# Nanobody substitutions against a Campylobacterales ACT domain-containing protein

Target sequence: PKGRMILFKNTDVPGVIGDVGQILARHHVNIADFRLGRDKSGLALAVIIVDNDVSDIVLRELDALEASIFVKYVIL

Starting nanobody (VHH): QVQLVETGGGLVQPGGSLRLSCTASGFTLGDYLVTWYRQAPGKQRELVAVILRDASRTNYTDSVRGRFTISRDNTKNMVYLQMNSLKPEDTAVYYCNVFKLNSWGQGTQVTVSS

Predicted structure:
């Protein structure tokens, strides 16, 4: 299996996933699959499978979101 | 240098109310998203509530939704947690936190007991 995924840990305020979508759209990154879970402390983890490569600029914009705890980009 | 201080905890009967306060020294709290966490004995810390720096968005864990209200007064450098309809399961040490600065307070004990 191969895939590009963004791991986005966040505080799950309303609208944060919309903010992610807007950033990805501005940079022409297409979302292939999206999963949202919560850890035991109540923080959210989004796993976002994307069709396009993700530049450092995109990762920095995601990390700059107020609700962001961390952003990690993984290619399998 | 950077410190968060929680106050307002205490012993209260079930159904009672408390208001917790979080203040900061060494930085402007109004520049940051703030979370309240709690930790009961033998459990991991869990998120209770979150508020954006301009208070435009908030969220709560399901077990406190409708009973707790997070708010802020940036002119006073304060964040609050109003806790109503308290239950024994709310017993915990409560912490305010700023993730962007990895900053935590020492916590304030809330005990709900008949």
């Amino acid at each position: 299996p191969k895939g590009r995924m963004i791991l986005f840990k966040n505080t799950d305020v309303p609208g944060v996933i919309g903010d992610v979508g807007q950033i990805l759209a501005r940079h022409h990154v297409n979302i292939a699959d999206f999963r949202l879970g919560r850890d035991k402390s109540g923080l959210a983890l989004a796993v976002i499978i994307v069709d396009n490569d993700v530049s450092d600029i995109v990762l920095r914009e995601l990390d700059a979101l107020e609700a962001s705890i961390f952003v990690k980009y993984v290619i399998l | 240098q950077v410190q968060l201080v929680e106050t307002g905890g205490g012993l209260v009967q079930p159904g009672g109310s408390l208001r917790l306060s979080c203040t900061a020294s060494g930085f402007t709290l109004g520049d940051y998203l703030v979370t309240w966490y709690r930790q009961a004995p033998g459990k991991q810390r869990e998120l209770v509530a979150v508020i954006l720096r301009d208070a435009s968005r908030t969220n709560y864990t399901d077990s406190v939704r409708g009973r707790f209200t997070i708010s802020r007064d940036n002119t006073k450098n304060m964040v609050y947690l109003q806790m109503n309809s308290l239950k024994p399961e709310d017993t915990a040490v409560y912490y305010c936190n700023v993730f962007k600065l990895n900053s935590w307070g020492q916590g304030t004990q809330v005990t709900v007991s008949s």

The site on the ACT domain-containing protein centred on two loop regions, Thr11 to Gly15 and Leu65 to Ser68. Around them lay helix residues Val16, Asp19, Asp63 and Ala64, strand residues Arg38, Gly42, Leu43 and Ile69, and loop residues Lys40 and Ser41. The nanobody engaged it through all three CDRs and framework Leu47. Numbering is sequential along each chain.

All structures and binding effects were computed, not measured. Each variant was compared with its parent, the best design up to that point.

## 1. Phe99Leu

Phe99, in the binder's CDR3, rested against target Thr11, Leu43 and Ile69. With Phe99Leu, predicted binding came out about equal to the parent's, and Phe99 stayed. Leucine reached only Ile69, which suggested that the ring's other contacts added little.

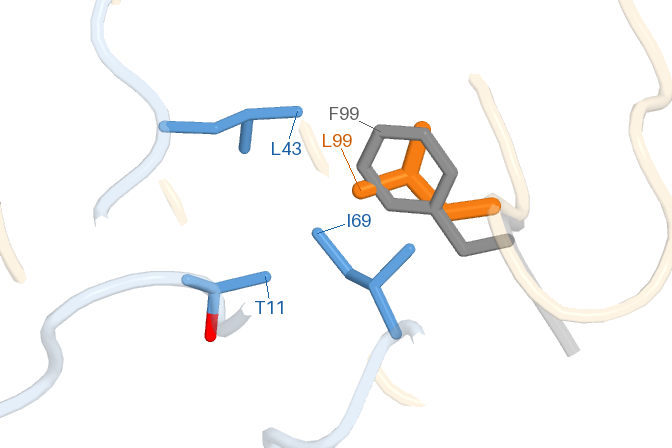
Phe99Leu beside target Thr11, Leu43 and Ile69, with the old side chain gray, the new one orange and target residues blue. Throughout, dashed lines are the polar contacts of just the one model drawn; the discussion ignores those that don't recur across predictions.

## 2. Phe99Met

The same ring, lying against target Thr11, Leu43 and Ile69, was replaced by flexible methionine. In this model, Phe99Met left the binder no better or worse at binding, and the parent was kept. Methionine touched Leu43 and Ile69, so this patch apparently accepted several hydrophobic shapes.

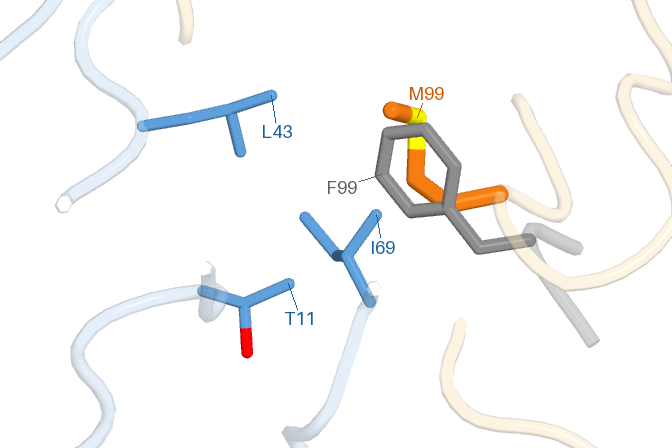
Phe99Met with target Thr11, Leu43 and Ile69.

## 3. Leu52Thr

Leu52, in CDR2, contacted target Val13 and Glu66. Next to the parent, the Leu52Thr variant was predicted to bind better, and it became the new parent. Threonine kept both contacts, so these did not explain the gain. A smaller side chain bearing a methyl and a hydroxyl may suit a spot between a hydrophobic residue and an acidic one.

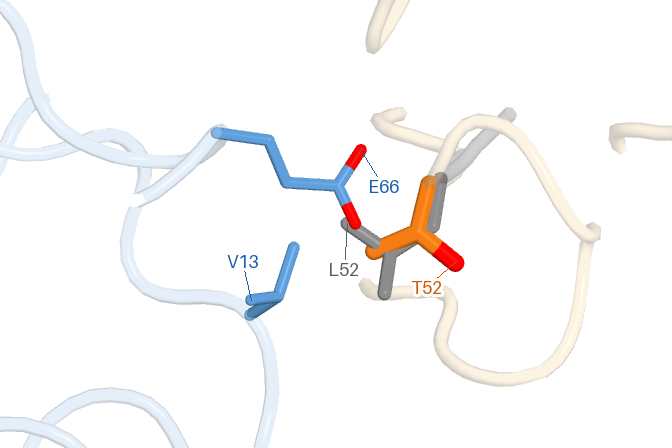
Leu52Thr with target Val13 and Glu66.

## 4. Asn59Tyr and Phe99Ser

Asn59, in CDR2, hydrogen-bonded to the backbone of target Asp12 and touched Pro14, while Phe99 covered target Thr11, Leu43 and Ile69. Incorporating Asn59Tyr and Phe99Ser was predicted to reduce affinity, and neither was kept.

Tyr59 stayed against Pro14 but traded the backbone bond for one to target Arg38. Ser99 touched only Ile69. Binder Val50 gained contact with target Thr11, and binder Arg57 a bond to the target's Gly15 backbone. Either substitution could have caused the decline.

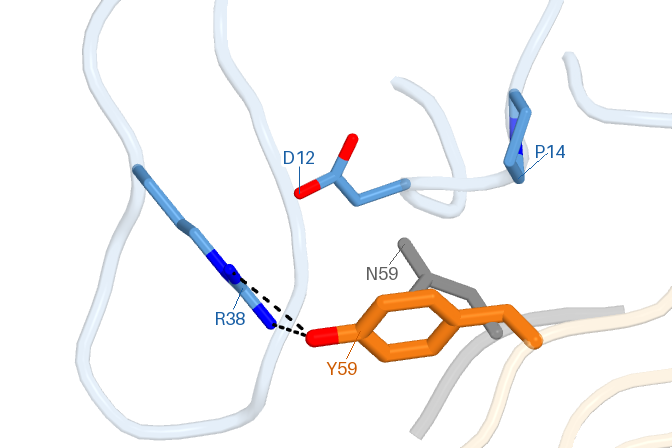
Asn59Tyr with target Asp12, Pro14 and Arg38.

## 5. Thr58Met and Asn59Arg

Thr58 only grazed target Pro14, and Asn59 lay against that proline while bonding to the Asp12 backbone. Under Thr58Met and Asn59Arg, predicted affinity moved upward, and both were carried forward.

Arg59 hydrogen-bonded to the backbones of target Thr11 and Gly42 and lay along Asp12, Val13 and Arg38. Bridging two target segments may have outweighed the nearby positive charge of Arg38. Binder Val50 picked up target Thr11, and binder Arg57 lost its packing against Pro14. Met58 remained peripheral, making arginine the likelier contributor, although this pair could not separate them.

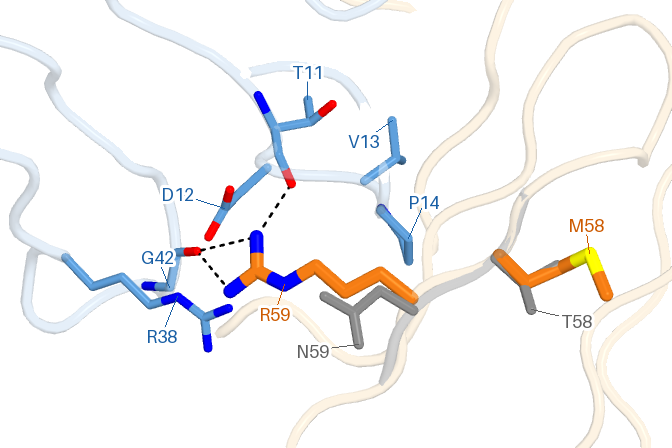
Asn59Arg and Thr58Met with target Thr11, Asp12, Val13, Pro14, Arg38 and Gly42.

## 6. Leu33Tyr

Leu33, in CDR1, sat against target Glu66 and Ala67. With Leu33Tyr, predicted binding came out far weaker than for the parent, which was retained. The variant could not be placed reliably on the target, so its contacts were unknown. A rigid ring may fit poorly in the space leucine occupied.

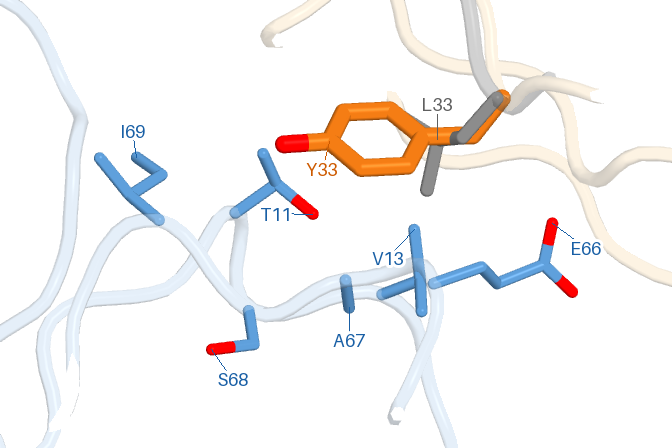
Leu33Tyr laid onto the parent's pose, with target Thr11, Val13 and Glu66 to Ile69.

## 7. Arg59Asn and Phe99Gly

Arg59 bridged the backbones of target Thr11 and Gly42, and Phe99 touched target Thr11, Leu43 and Ile69. In this model, Arg59Asn with Phe99Gly left the binder worse at binding, and both were dropped.

Asn59 returned to its Asp12 bond and Pro14 contact, while Gly99 scarcely reached Ile69. Binder Leu33 replaced Val50 against target Thr11, and binder Arg57 regained packing against Pro14. Losing the bridge, the ring or both could account for the result.

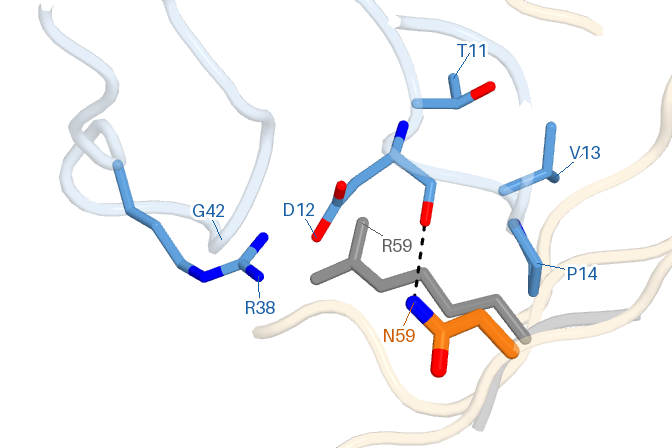
Arg59Asn with target Thr11, Asp12, Val13, Pro14, Arg38 and Gly42.

## 8. Phe99His

Phe99 still leaned on target Thr11, Leu43 and Ile69. Next to the parent, the Phe99His variant was predicted to bind better, and it took over as parent. Histidine touched only Ile69, as leucine had without benefit, so the contacts did not explain the improvement. A compact polar ring may be more comfortable than a hydrophobic side chain if this position is partly exposed.

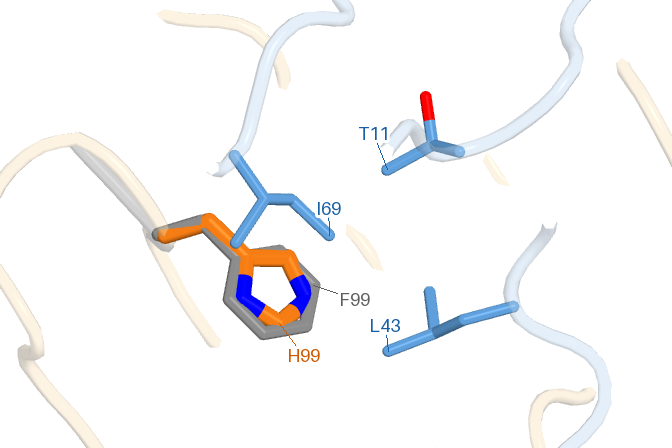
Phe99His with target Thr11, Leu43 and Ile69.

## 9. Val50Asn

Val50, in CDR2, nestled against target Thr11 and Val13. Incorporating Val50Asn was predicted to reduce affinity sharply, so valine stayed.

Asn50 bonded to the Thr11 backbone but gave up both packing contacts. Binder Arg57 and Arg59 also lost contact with target Val13, which binder Leu33 now touched, and binder Leu47 came away from target Gly42. The new hydrogen bond probably could not repay the cost of placing a polar group in a nonpolar cluster.

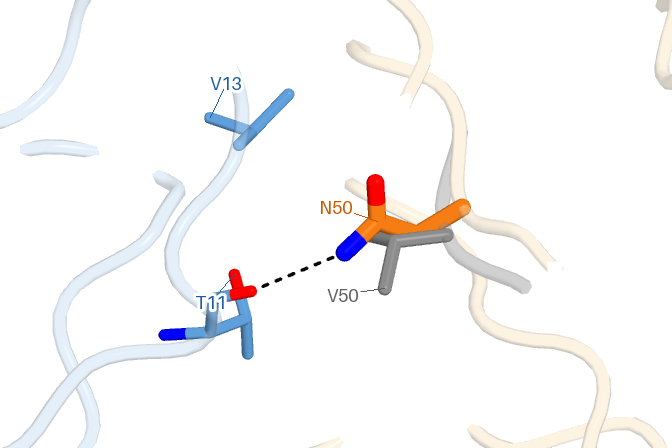
Val50Asn with target Thr11 and Val13.

## 10. Leu33Phe

Phenylalanine replaced the leucine that abutted target Glu66 and Ala67. Under Leu33Phe, predicted affinity moved steeply downward, and the variant was discarded.

The ring lay against target Thr11, Leu43 and Ile69 instead. Binder Tyr37 gained packing and a backbone bond at target Ser41, and binder Arg53 formed a salt bridge with Glu66. However, binder Leu47 and Lys100 lost their bonds to the backbones of target Ser41 and Leu65, and binder Gln44 left target Lys40. The ring seemed to have shifted the whole interface.

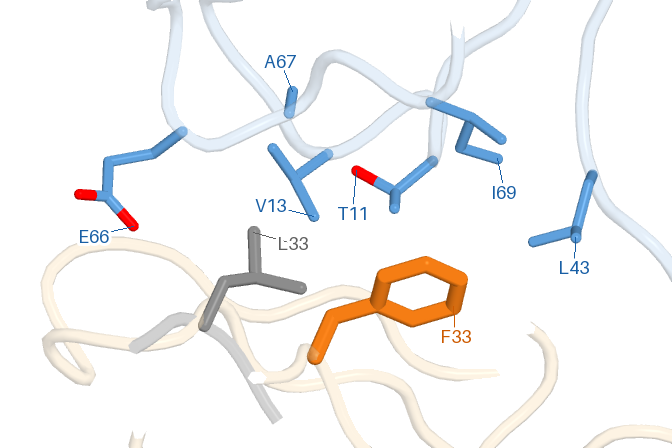
Leu33Phe with target Thr11, Val13, Leu43, Glu66, Ala67 and Ile69.

## 11. Arg59Thr

Arg59 bonded to the backbones of target Thr11 and Gly42 and lay over Asp12 and Val13, close to Arg38. With Arg59Thr, predicted binding came out weaker, and arginine was retained.

Threonine touched only Val13. Binder Leu47 lost target Gly42, while binder Arg57 settled against Pro14. This single substitution supported a contribution from arginine itself, whose backbone bonds seemed worth more than relief from repulsion by Arg38.

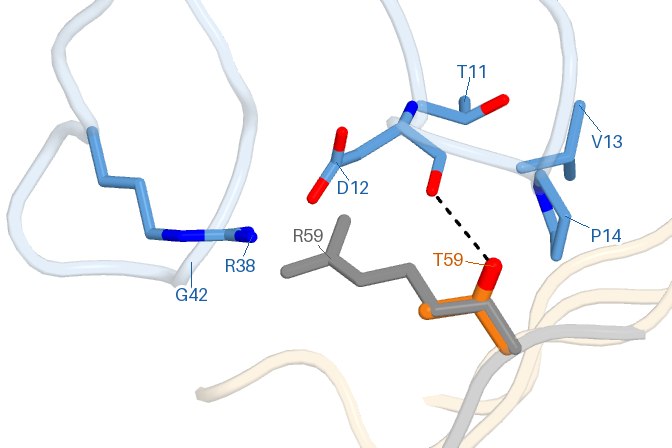
Arg59Thr with target Thr11, Asp12, Val13, Pro14, Arg38 and Gly42.

## 12. Arg57Val

Arg57, in CDR2, ran along target Val13 and Gly15, bonded to the Pro14 backbone and formed a salt bridge with Asp19. In this model, Arg57Val left the binder worse at binding, and it was not adopted. Valine merely touched Pro14, and binder Thr52 lost contact with target Val13. Length and positive charge were probably both needed to span the loop and reach the helix.

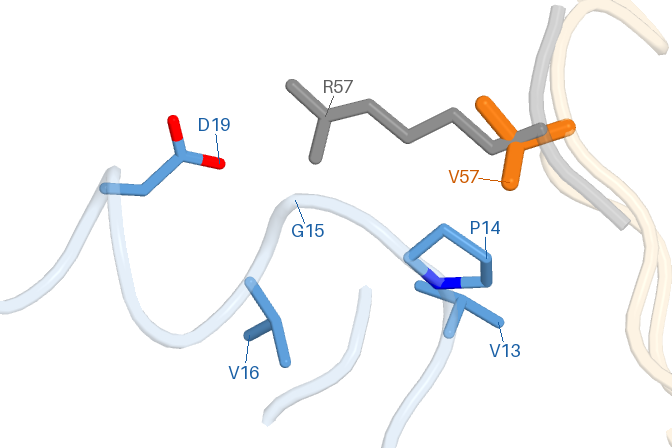
Arg57Val with target Val13, Pro14, Gly15, Val16 and Asp19.

## 13. Leu33Lys

This substitution put a positive charge where Leu33 met target Glu66 and Ala67. Next to the parent, the Leu33Lys variant was predicted to bind far worse, and it was set aside. No dependable bound arrangement emerged. The neighbouring glutamate apparently did not make up for losing leucine's compact hydrophobic shape.

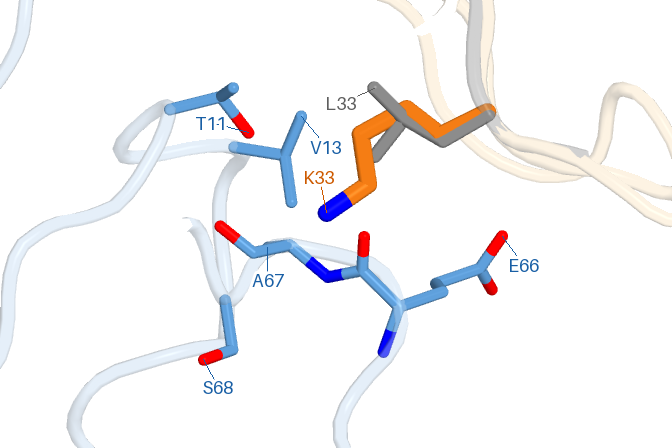
Leu33Lys laid onto the parent's pose, with target Thr11, Val13, Glu66, Ala67 and Ser68.

## 14. Thr52Ile and Arg59Pro

Thr52 touched target Val13 and Glu66, and Arg59 linked the backbones of target Thr11 and Gly42. Incorporating Thr52Ile and Arg59Pro was predicted to reduce affinity greatly, and the parent stood.

Ile52 kept both contacts, whereas Pro59 touched Val13 and Pro14 without hydrogen bonding. Binder Val50 lost target Val13, and binder Arg57 gained packing against Pro14 but lost Gly15 and its Asp19 salt bridge. A salt bridge appeared between binder Arg53 and target Glu66. Proline may have distorted CDR2, though isoleucine's share was unresolved.

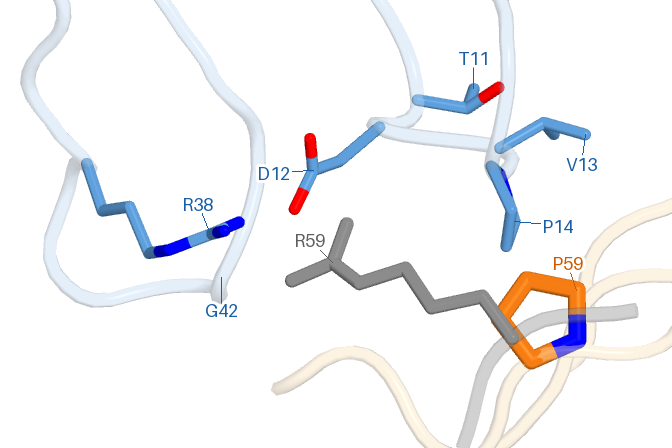
Arg59Pro with target Thr11, Asp12, Val13, Pro14, Arg38 and Gly42.

## 15. Leu33Ile and Thr35Leu

In CDR1, Leu33 contacted target Glu66 and Ala67, while Thr35 just brushed target Thr11. Under Leu33Ile and Thr35Leu, predicted affinity fell a long way, and neither was kept. The modelled placement was too uncertain to assign contacts. Branching nearer the backbone at position 33 or added bulk at position 35 could have spoiled the fit.

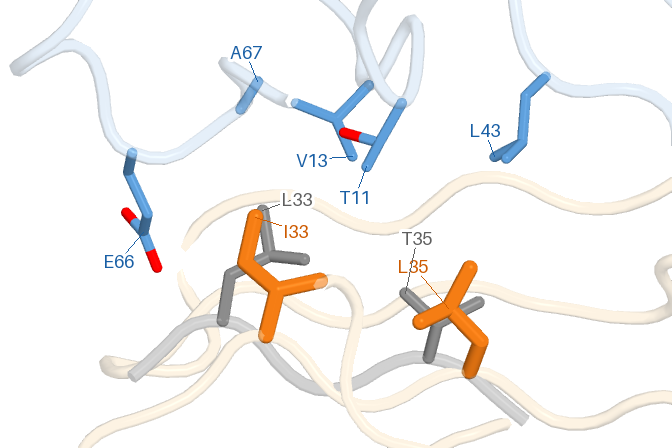
Leu33Ile and Thr35Leu with target Thr11, Val13, Leu43, Glu66 and Ala67.

## 16. Leu33Arg

Arginine replaced Leu33 at its contact with target Glu66 and Ala67. With Leu33Arg, predicted binding came out far weaker, so leucine remained.

Arg33 touched target Thr11 and Glu66 and bonded to the backbones of Glu66, Ala67 and Ser68, while binder Arg53 gained a Glu66 salt bridge. Meanwhile, binder Thr52 lost target Val13, binder His99 lost target Ile69, and binder Lys100 lost its bond to target Leu65. The long side chain seemed to make its bonds at its neighbours' expense.

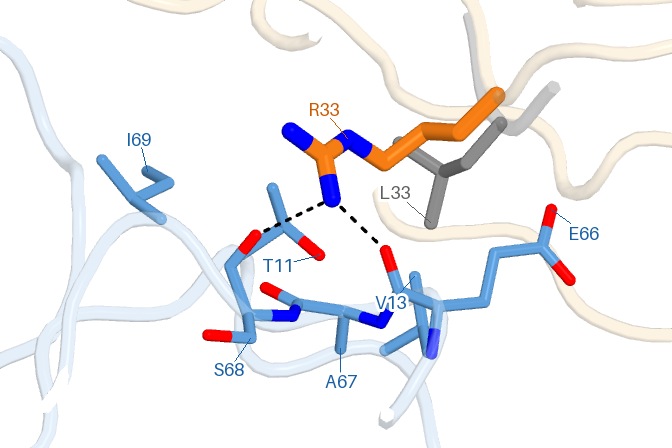
Leu33Arg with target Thr11, Val13 and Glu66 to Ile69.

## 17. Met58Trp and Arg59Tyr

Met58 skimmed target Pro14, and Arg59 held the backbones of target Thr11 and Gly42. In this model, Met58Trp with Arg59Tyr left the binder much worse at binding, and both were rejected.

Trp58 made no more contact than methionine had. Tyr59 touched target Val13 and hydrogen-bonded to Arg38, but the backbone bridge was gone. That loss probably contributed, although a cost from tryptophan's bulk could not be excluded.

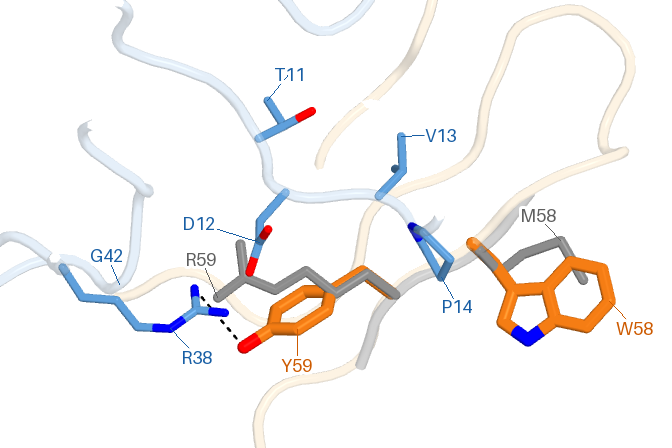
Arg59Tyr and Met58Trp with target Thr11, Asp12, Val13, Pro14, Arg38 and Gly42.

## 18. Val50Ser

Serine replaced the valine seated against target Thr11 and Val13. Next to the parent, the Val50Ser variant was predicted to bind worse, and it was not kept.

Ser50 hardly reached either residue. Binder Leu33 gained contact with target Val13, and binder Leu47 lost target Gly42. As with asparagine, nonpolar packing seemed to be what was missing, though the smaller serine disturbed fewer neighbours and cost less.

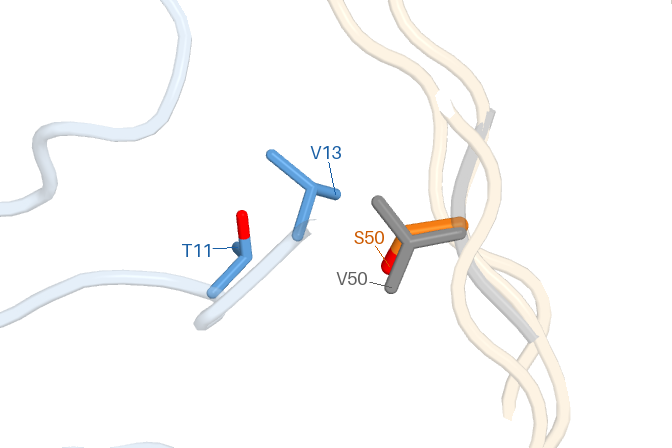
Val50Ser with target Thr11 and Val13.

## 19. Leu33His and His99Lys

Leu33 lay against target Glu66 and Ala67, and His99 against target Ile69. Incorporating Leu33His and His99Lys was predicted to reduce affinity severely, and the parent was unchanged. No trustworthy complex was obtained. The result resembled the other replacements of Leu33, but the effect of Lys99 could not be separated out.

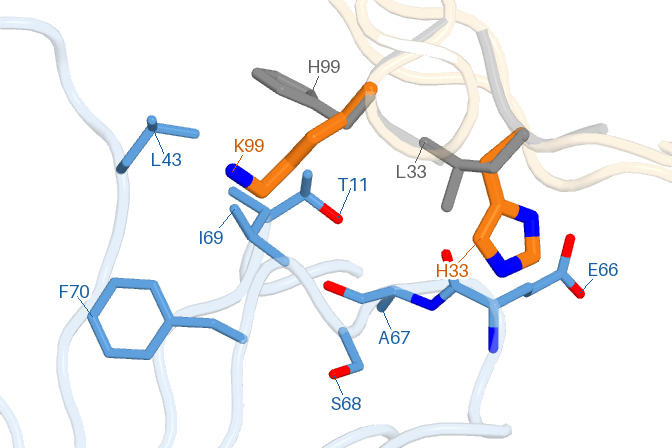
His99Lys and Leu33His laid onto the parent's pose, with target Thr11, Leu43 and Glu66 to Phe70.

## Final design and what the predictions favored

The best design overall was variant 8, carrying Leu52Thr, Thr58Met, Asn59Arg and Phe99His. It was predicted to bind far better than the starting nanobody, and its interface was modelled with confidence.

Final sequence: QVQLVETGGGLVQPGGSLRLSCTASGFTLGDYLVTWYRQAPGKQRELVAVITRDASRMRYTDSVRGRFTISRDNTKNMVYLQMNSLKPEDTAVYYCNVHKLNSWGQGTQVTVSS

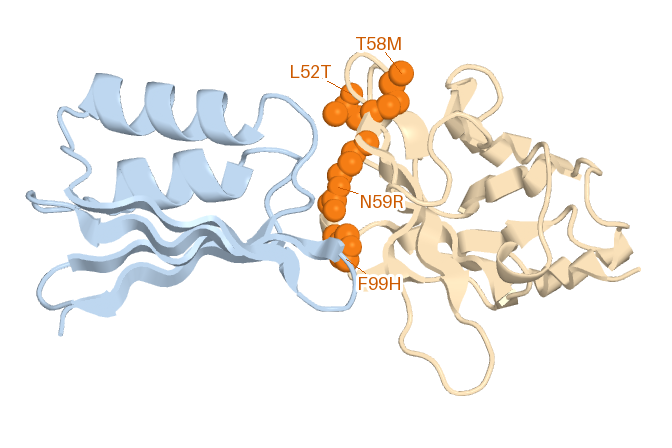
The final complex, with the target pale blue, the binder pale orange and side chains that differ from the start as orange spheres.

Around the target's Thr11 to Gly15 loop, the predictions favored a compact nonpolar valine at binder position 50, flanked by long, positively charged hydrogen-bond donors. Binder Arg57 reached the Pro14 backbone and Asp19, while binder Arg59 joined the Thr11 and Gly42 backbones. Threonine was preferred to leucine at position 52, between target Val13 and Glu66. Met58 had no demonstrated role of its own.

Against target Glu66 and Ala67, the predictions strongly favored leucine at binder position 33. Position 99, beside target Ile69, was more tolerant, with histidine doing best. Binder Arg53 and Lys100 hydrogen-bonded to the target's Asp63 to Ser68 stretch, and framework Gln44 and Leu47 met target Lys40 to Gly42, but none of these binder residues was varied.

The predictions argued against aromatic or positively charged residues at position 33, polar residues at 50, and shortening either arginine at 57 or 59. They also gave little reason to pursue a new hydrogen bond where it displaced existing packing.